# Minibinder variants against a TusA family sulfurtransferase

The starting design is a 71-residue minibinder that lays its first and third helices across a mostly helical face of the target, a sulfurtransferase TusA family protein from Actinomycetes. All structures and binding outcomes here come from computation, not experiment.

Target sequence: MPEVIDARGLLCPIPVIRLARAAIDAAPGTVLTVWATDPAARLDIPAWARMRGHDVVRVEDLPDGSVAMDVRIGPPGIPAS

Starting design: NSPLQHFLNRLKFNLFLKIWKALDQGKITVKEAKREVRAFKRKVRKTVKEKRARRAAIAAIDDLYDFVEAN

The predicted pose of the binder on its target:
Amino acid sequence: MPEVIDARGLLCPIPVIRLARAAIDAAPGTVLTVWATDPAARLDIPAWARMRGHDVVRVEDLPDGSVAMDVRIGPPGIPAS
Amino acid sequence: NSPLQHFLNRLKFNLFLKIWKALDQGKITVKEAKREVRAFKRKVRKTVKEKRARRAAIAAIDDLYDFVEAN
Repeated sequence: MPEVIDARGLLCPIPVIRLARAAIDAAPGTVLTVWATDPAARLDIPAWARMRGHDVVRVEDLPDGSVAMDVRIGPPGIPAS
Repeated sequence: NSPLQHFLNRLKFNLFLKIWKALDQGKITVKEAKREVRAFKRKVRKTVKEKRARRAAIAAIDDLYDFVEAN
């Protein structure tokens, strides 16, 4: 059930695009995890999540230098996005 | 990441947000969004001279185009 989007090695804005595409089909409350290596993803994903009414609930630096970010999907059609 | 790459990252992300929001709000059509993405791609091809940065930017713009087309 946990969905992981592997965006390691992909450059801005591809990691946030992959996450946004997965979020379209995710039920509210779903937690999506993205793996990214481009440091821009650390800025882009929280900014996109705020716009869409989602929550970044975890940011973890991994030993290989990548980041794992967990995003909880907000209710459909409600937010200020 | 070079200063040029950082600058291009901000432009690419801002274009993504603008298009995503405008499509979501019904302010532009998919066809109009594709036109904007193509215009940005042309500008990058003509103005970014460093090959690695240009290639990376074009790849990301192509993925944005595919995202727009799928929606």

On binder helix 1, Phe13, Phe16 and Leu17 cover a hydrophobic patch that includes the target's Val16, Ile17, Trp48 and Met51, with binder Trp20 alongside. On either side, the binder's Arg10 and Asp24 form salt bridges with target Asp44 and Arg52, respectively. Helix 3 sets Asp63, Leu64 and Phe67 along the target helix that carries Ile14, Ile17 and Arg21. Each trial is compared with the baseline, the best design so far.

Trial 1. Changing the binder's tryptophan 20 to aspartate, in helix 1, gives a design that scores far above the start and becomes the baseline. The tryptophan lies against target Ala20, Ile24, Met51 and Arg52. Aspartate keeps the Met51 and Arg52 contacts while adding a hydrogen bond to target Trp48 and a salt bridge with Arg52, which suggests that polar pairing suits this spot better than bulk. Other binder contacts adjust: Phe16 reaches target Ala20, for example, and Lys12 loses its hydrogen bond to the backbone of target Cys12.

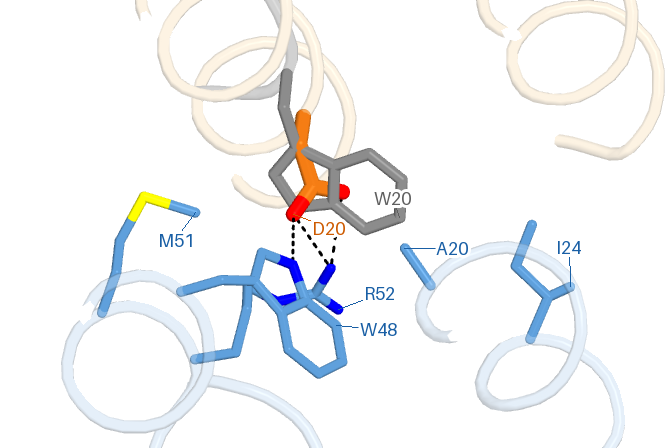
Tryptophan 20 to aspartate, with the old side chain in gray, the new one in orange, and target Ala20, Ile24, Trp48, Met51 and Arg52 in blue. These views use one predicted model apiece and draw its polar contacts as dashes; the discussion ignores those that don't recur across predictions.

Trial 2. The replacement of asparagine 9 with leucine, early in helix 1, is predicted to be very harmful. Asparagine only grazes the target loop at Cys12 and Pro13, and leucine is similarly distant from these and Leu11. Such faint contacts do not explain the loss.

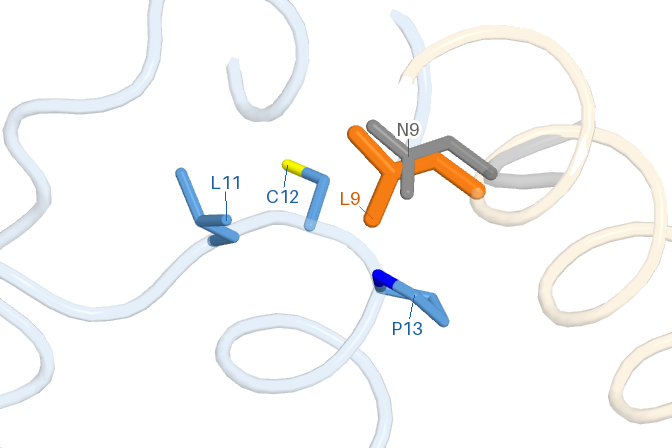
Asparagine 9 to leucine, with target Leu11, Cys12 and Pro13.

Trial 3. With phenylalanine 67 to valine, in helix 3, predicted affinity falls steeply. The ring spans target Ala20, Arg21 and Ile24, whereas valine leaves Ile24 to the binder's Ala70. Binder Leu17 also loses its packing against target Met51, as does Asp20 against target Arg52. Valine may be too short to keep the helices well seated.

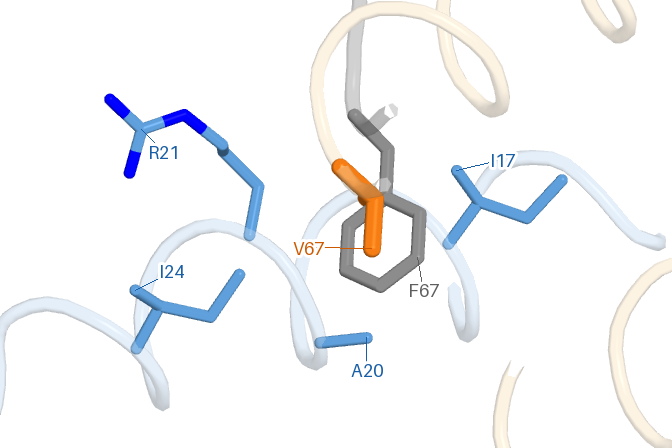
Phenylalanine 67 to valine, with target Ile17, Ala20, Arg21 and Ile24.

Trial 4. Changing lysine 21 to leucine, in helix 1, leaves predicted affinity about the same, so lysine stays. Either side chain rests on target Met51, and the more hydrophobic one finds no new partner.

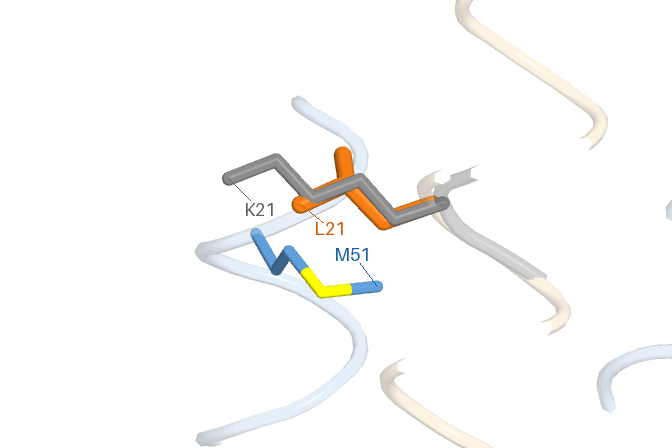
Lysine 21 to leucine, with target Met51.

Trial 5. Phenylalanine 67 to glutamine scores far below the baseline. The binder shifts on the target, and glutamine meets Ile14 in place of the target's Ala20, Arg21 and Ile24. Binder Lys12 regains its hydrogen bond to target Cys12, but Lys21 parts from target Met51 and Ala60 from target Ile14. The loss may reflect this rearrangement more than polarity itself.

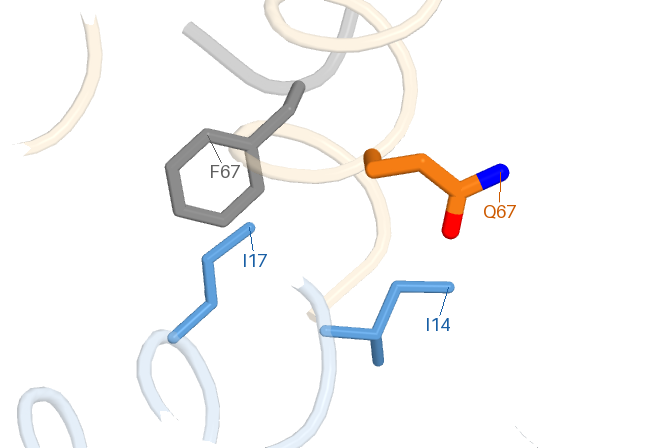
Phenylalanine 67 to glutamine, with the old binder laid onto the new pose and target Ile14 and Ile17 drawn.

Trial 6. Predicted affinity rises with leucine 17 to methionine, in helix 1, and the replacement is carried forward. Both residues sit against target Trp48 and Met51. The flexible, unbranched methionine may fit that surface more closely, though the contacts alone do not show why it does better.

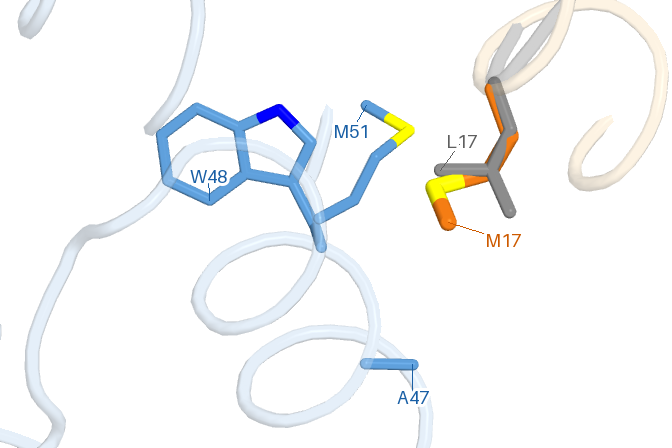
Leucine 17 to methionine, with target Ala47, Trp48 and Met51.

Trial 7. Lysine 12 to threonine, also in helix 1, is predicted to be helpful and joins the baseline. Threonine keeps the contact with target Pro13, and the binder's Asn9 gains a hydrogen bond to the backbone of target Cys12. A shorter side chain perhaps lets the helix settle against the loop.

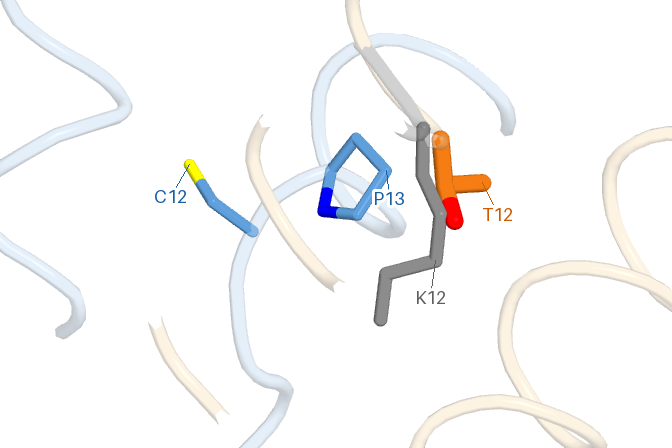
Lysine 12 to threonine, with target Cys12 and Pro13.

Trial 8. Aspartate 63 to glutamate, in helix 3, scores level with the baseline and is not kept. Aspartate by now forms a salt bridge with target Arg18. Glutamate preserves it and also reaches target Ile14, to no evident benefit.

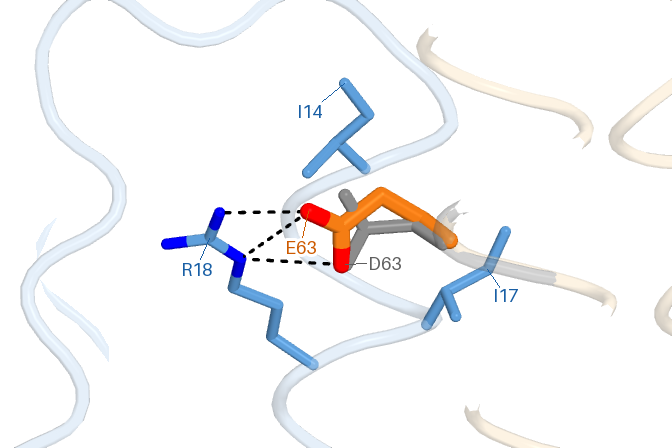
Aspartate 63 to glutamate, with target Ile14, Ile17 and Arg18.

Trial 9. Asparagine 9 to phenylalanine is predicted to be harmless, and the baseline stands. The hydrogen bond to target Cys12 gives way to ring contacts with Leu11, Cys12 and Pro13, while binder Asn1 leaves target Leu11. Packing that leucine never achieves in trial 2 may offset the lost bond, although the baselines differ.

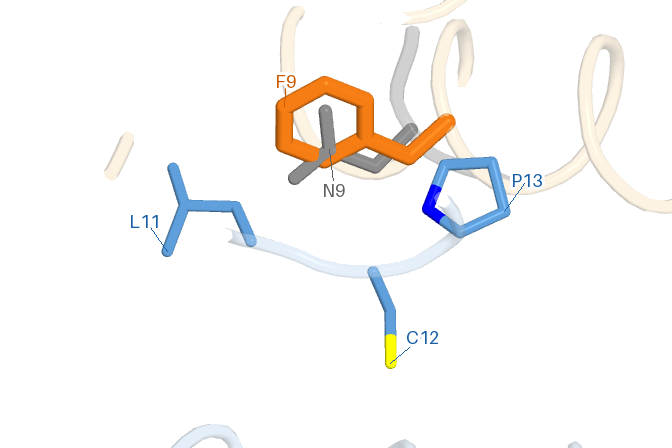
Asparagine 9 to phenylalanine, with target Leu11, Cys12 and Pro13.

Trial 10. Predicted affinity holds steady with alanine 60 to arginine, in helix 3, so alanine remains. Alanine touches target Pro13 and Ile14, and arginine touches Leu11 and Ile14. Binder Arg10 and Leu64 pick up target Cys12 and Ile17, respectively, while binder Asn1 loses Leu11. These exchanges appear to cancel.

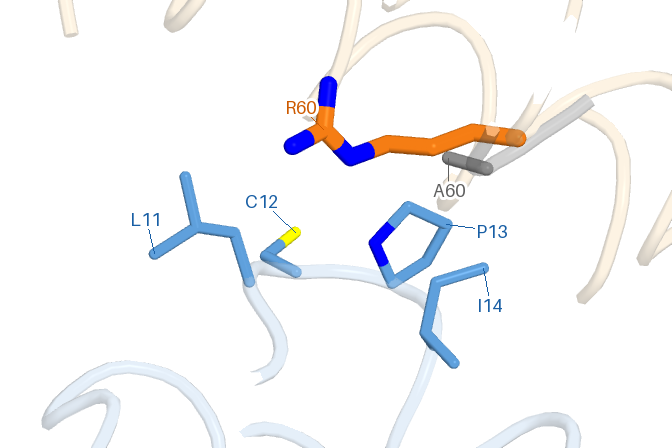
Alanine 60 to arginine, with target Leu11, Cys12, Pro13 and Ile14.

Trial 11. Aspartate 63 to proline scores about the same as the baseline, which is retained. The salt bridge with target Arg18 disappears, and proline merely brushes target Ile17. That ion pair therefore seems to contribute little.

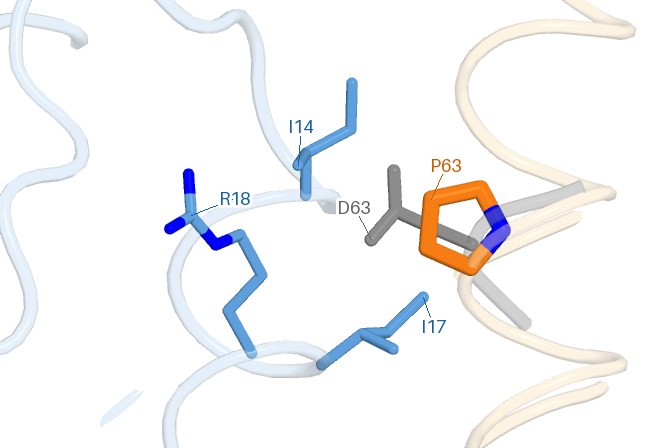
Aspartate 63 to proline, with target Ile14, Ile17 and Arg18.

Trial 12. Aspartate 24 to glutamate, in helix 1, is predicted to be neutral and is not adopted. Glutamate stays against target Arg52 but forms no salt bridge, and binder Asn1 loses touch with target Leu11. The bridge may be dispensable because binder Asp20 already pairs with the same arginine.

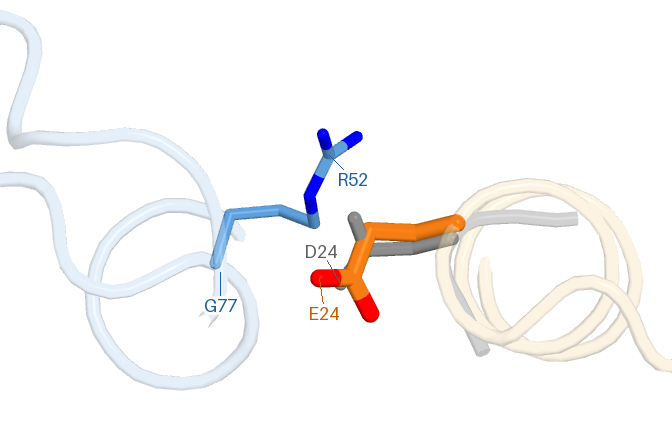
Aspartate 24 to glutamate, with target Arg52 and Gly77.

Trial 13. With leucine 64 to serine, in helix 3, predicted affinity hardly moves, and leucine stays. Both residues only skim target Ile17, so there is probably little hydrophobic contact to lose.

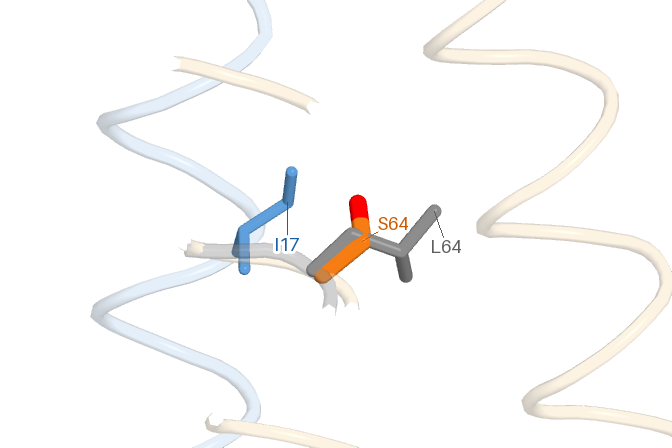
Leucine 64 to serine, with target Ile17.

Trial 14. Phenylalanine 67 to isoleucine scores on a par with the baseline and does not displace it. Isoleucine retains target Ala20, Arg21 and Ile24 and adds Ile17, while binder Ala70 also meets Ile24. Unlike valine on the earlier baseline, it covers the ring's whole patch, which may be why it is tolerated.

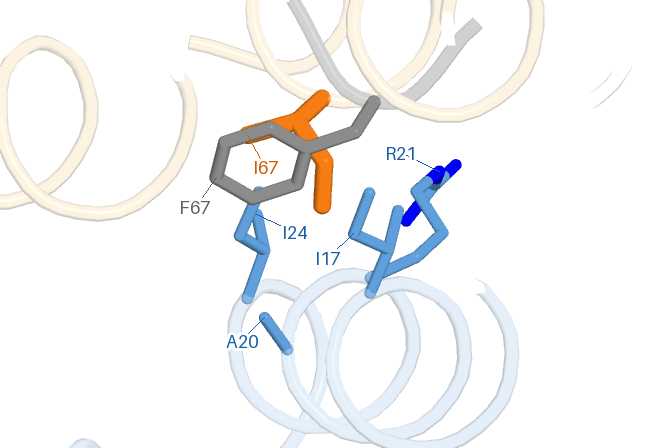
Phenylalanine 67 to isoleucine, with target Ile17, Ala20, Arg21 and Ile24.

Trial 15. Changing phenylalanine 67 to glutamate is predicted to be harmless, leaving the baseline as it is. Despite its charge, glutamate keeps the ring's target partners and adds Ile17, with no salt bridge to Arg21. The similarly sized glutamine fares much worse in trial 5, but with another baseline and a shifted pose, so side-chain chemistry may not be the whole difference.

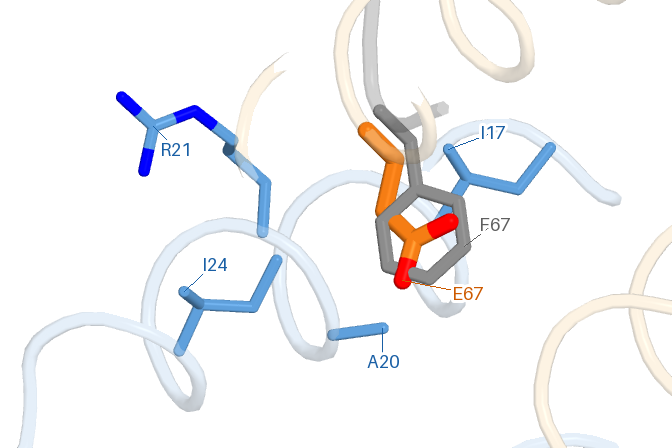
Phenylalanine 67 to glutamate, with target Ile17, Ala20, Arg21 and Ile24.

Trial 16. Predicted affinity is essentially unchanged by aspartate 24 to serine, and aspartate is retained. Serine touches target Arg52 without the salt bridge, again suggesting that this position need not supply a charge.

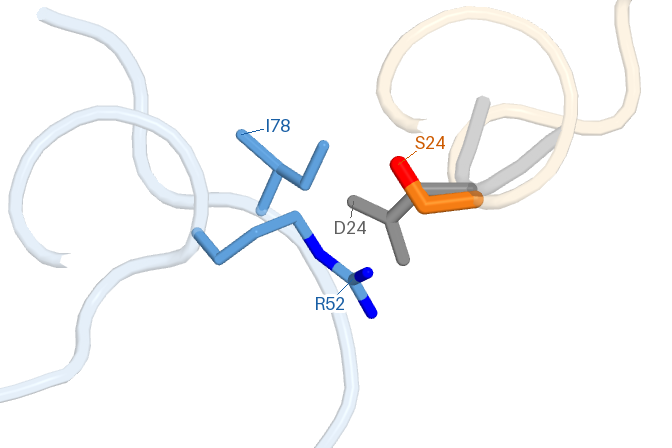
Aspartate 24 to serine, with target Arg52 and Ile78.

Trial 17. Changing the binder's lysine 21 to arginine is predicted to make no real difference, so lysine remains. Arginine keeps both the positive charge and the contact with target Met51, as expected of a conservative replacement.

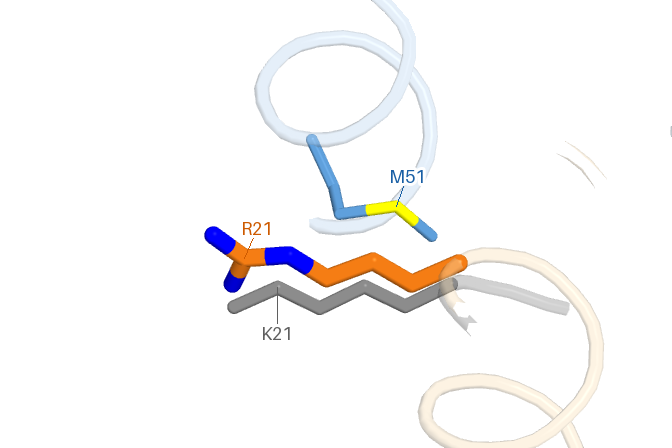
Lysine 21 to arginine, with target Met51.

Trial 18. Phenylalanine 67 to leucine scores even with the baseline and is not carried forward. Leucine holds target Ala20, Arg21 and Ile24 and gains Ile17, while binder Asp20 slips off target Met51. An aromatic ring appears unnecessary as long as this patch stays covered.

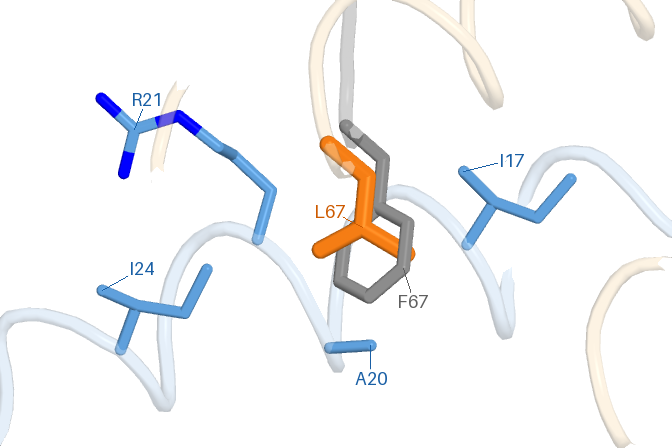
Phenylalanine 67 to leucine, with target Ile17, Ala20, Arg21 and Ile24.

The best design overall is that of trial 7, which combines tryptophan 20 to aspartate, leucine 17 to methionine and lysine 12 to threonine. It scores far above the start, and its interface is predicted with confidence.

Final design: NSPLQHFLNRLTFNLFMKIDKALDQGKITVKEAKREVRAFKRKVRKTVKEKRARRAAIAAIDDLYDFVEAN

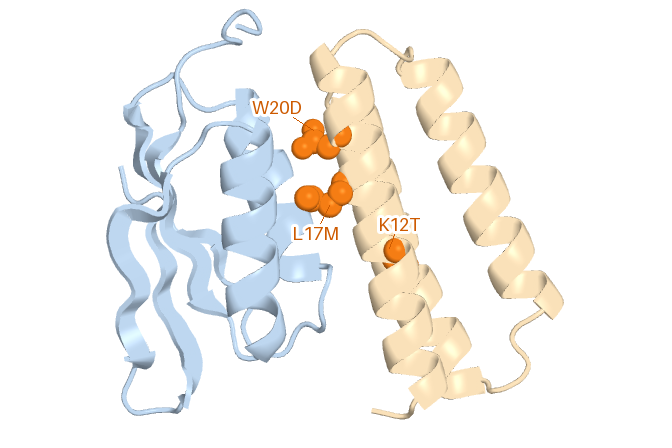
The whole final complex, with the target in pale blue, the binder in pale orange and the side chains that differ from the start as orange spheres.

Against this target, the predictions favor a hydrophobic center on helix 1 with polar partners on either side. Binder Phe13 and Phe16, which are never varied, join residue 17 over the target's Val16, Ile17, Trp48 and Met51, with methionine preferred to leucine. The largest predicted gain comes from a small acid in place of a bulky aromatic at binder position 20, where it pairs with target Trp48 and Arg52. At the target's Cys12 and Pro13 loop, the models favor threonine over lysine at binder position 12, and a residue at position 9 that engages the loop, as asparagine does by hydrogen bonding or phenylalanine by packing.

On helix 3, the predictions favor a side chain at position 67 that spans target Ala20, Arg21 and Ile24, as phenylalanine, isoleucine, leucine and glutamate all do in the best design's setting. Binder positions 21, 24, 60, 63 and 64 tolerate the single replacements tried, even those that remove a salt bridge. The choices to avoid are leucine at position 9 and valine or glutamine at position 67, each of which sharply lowers predicted affinity, though each is tested only on an earlier baseline.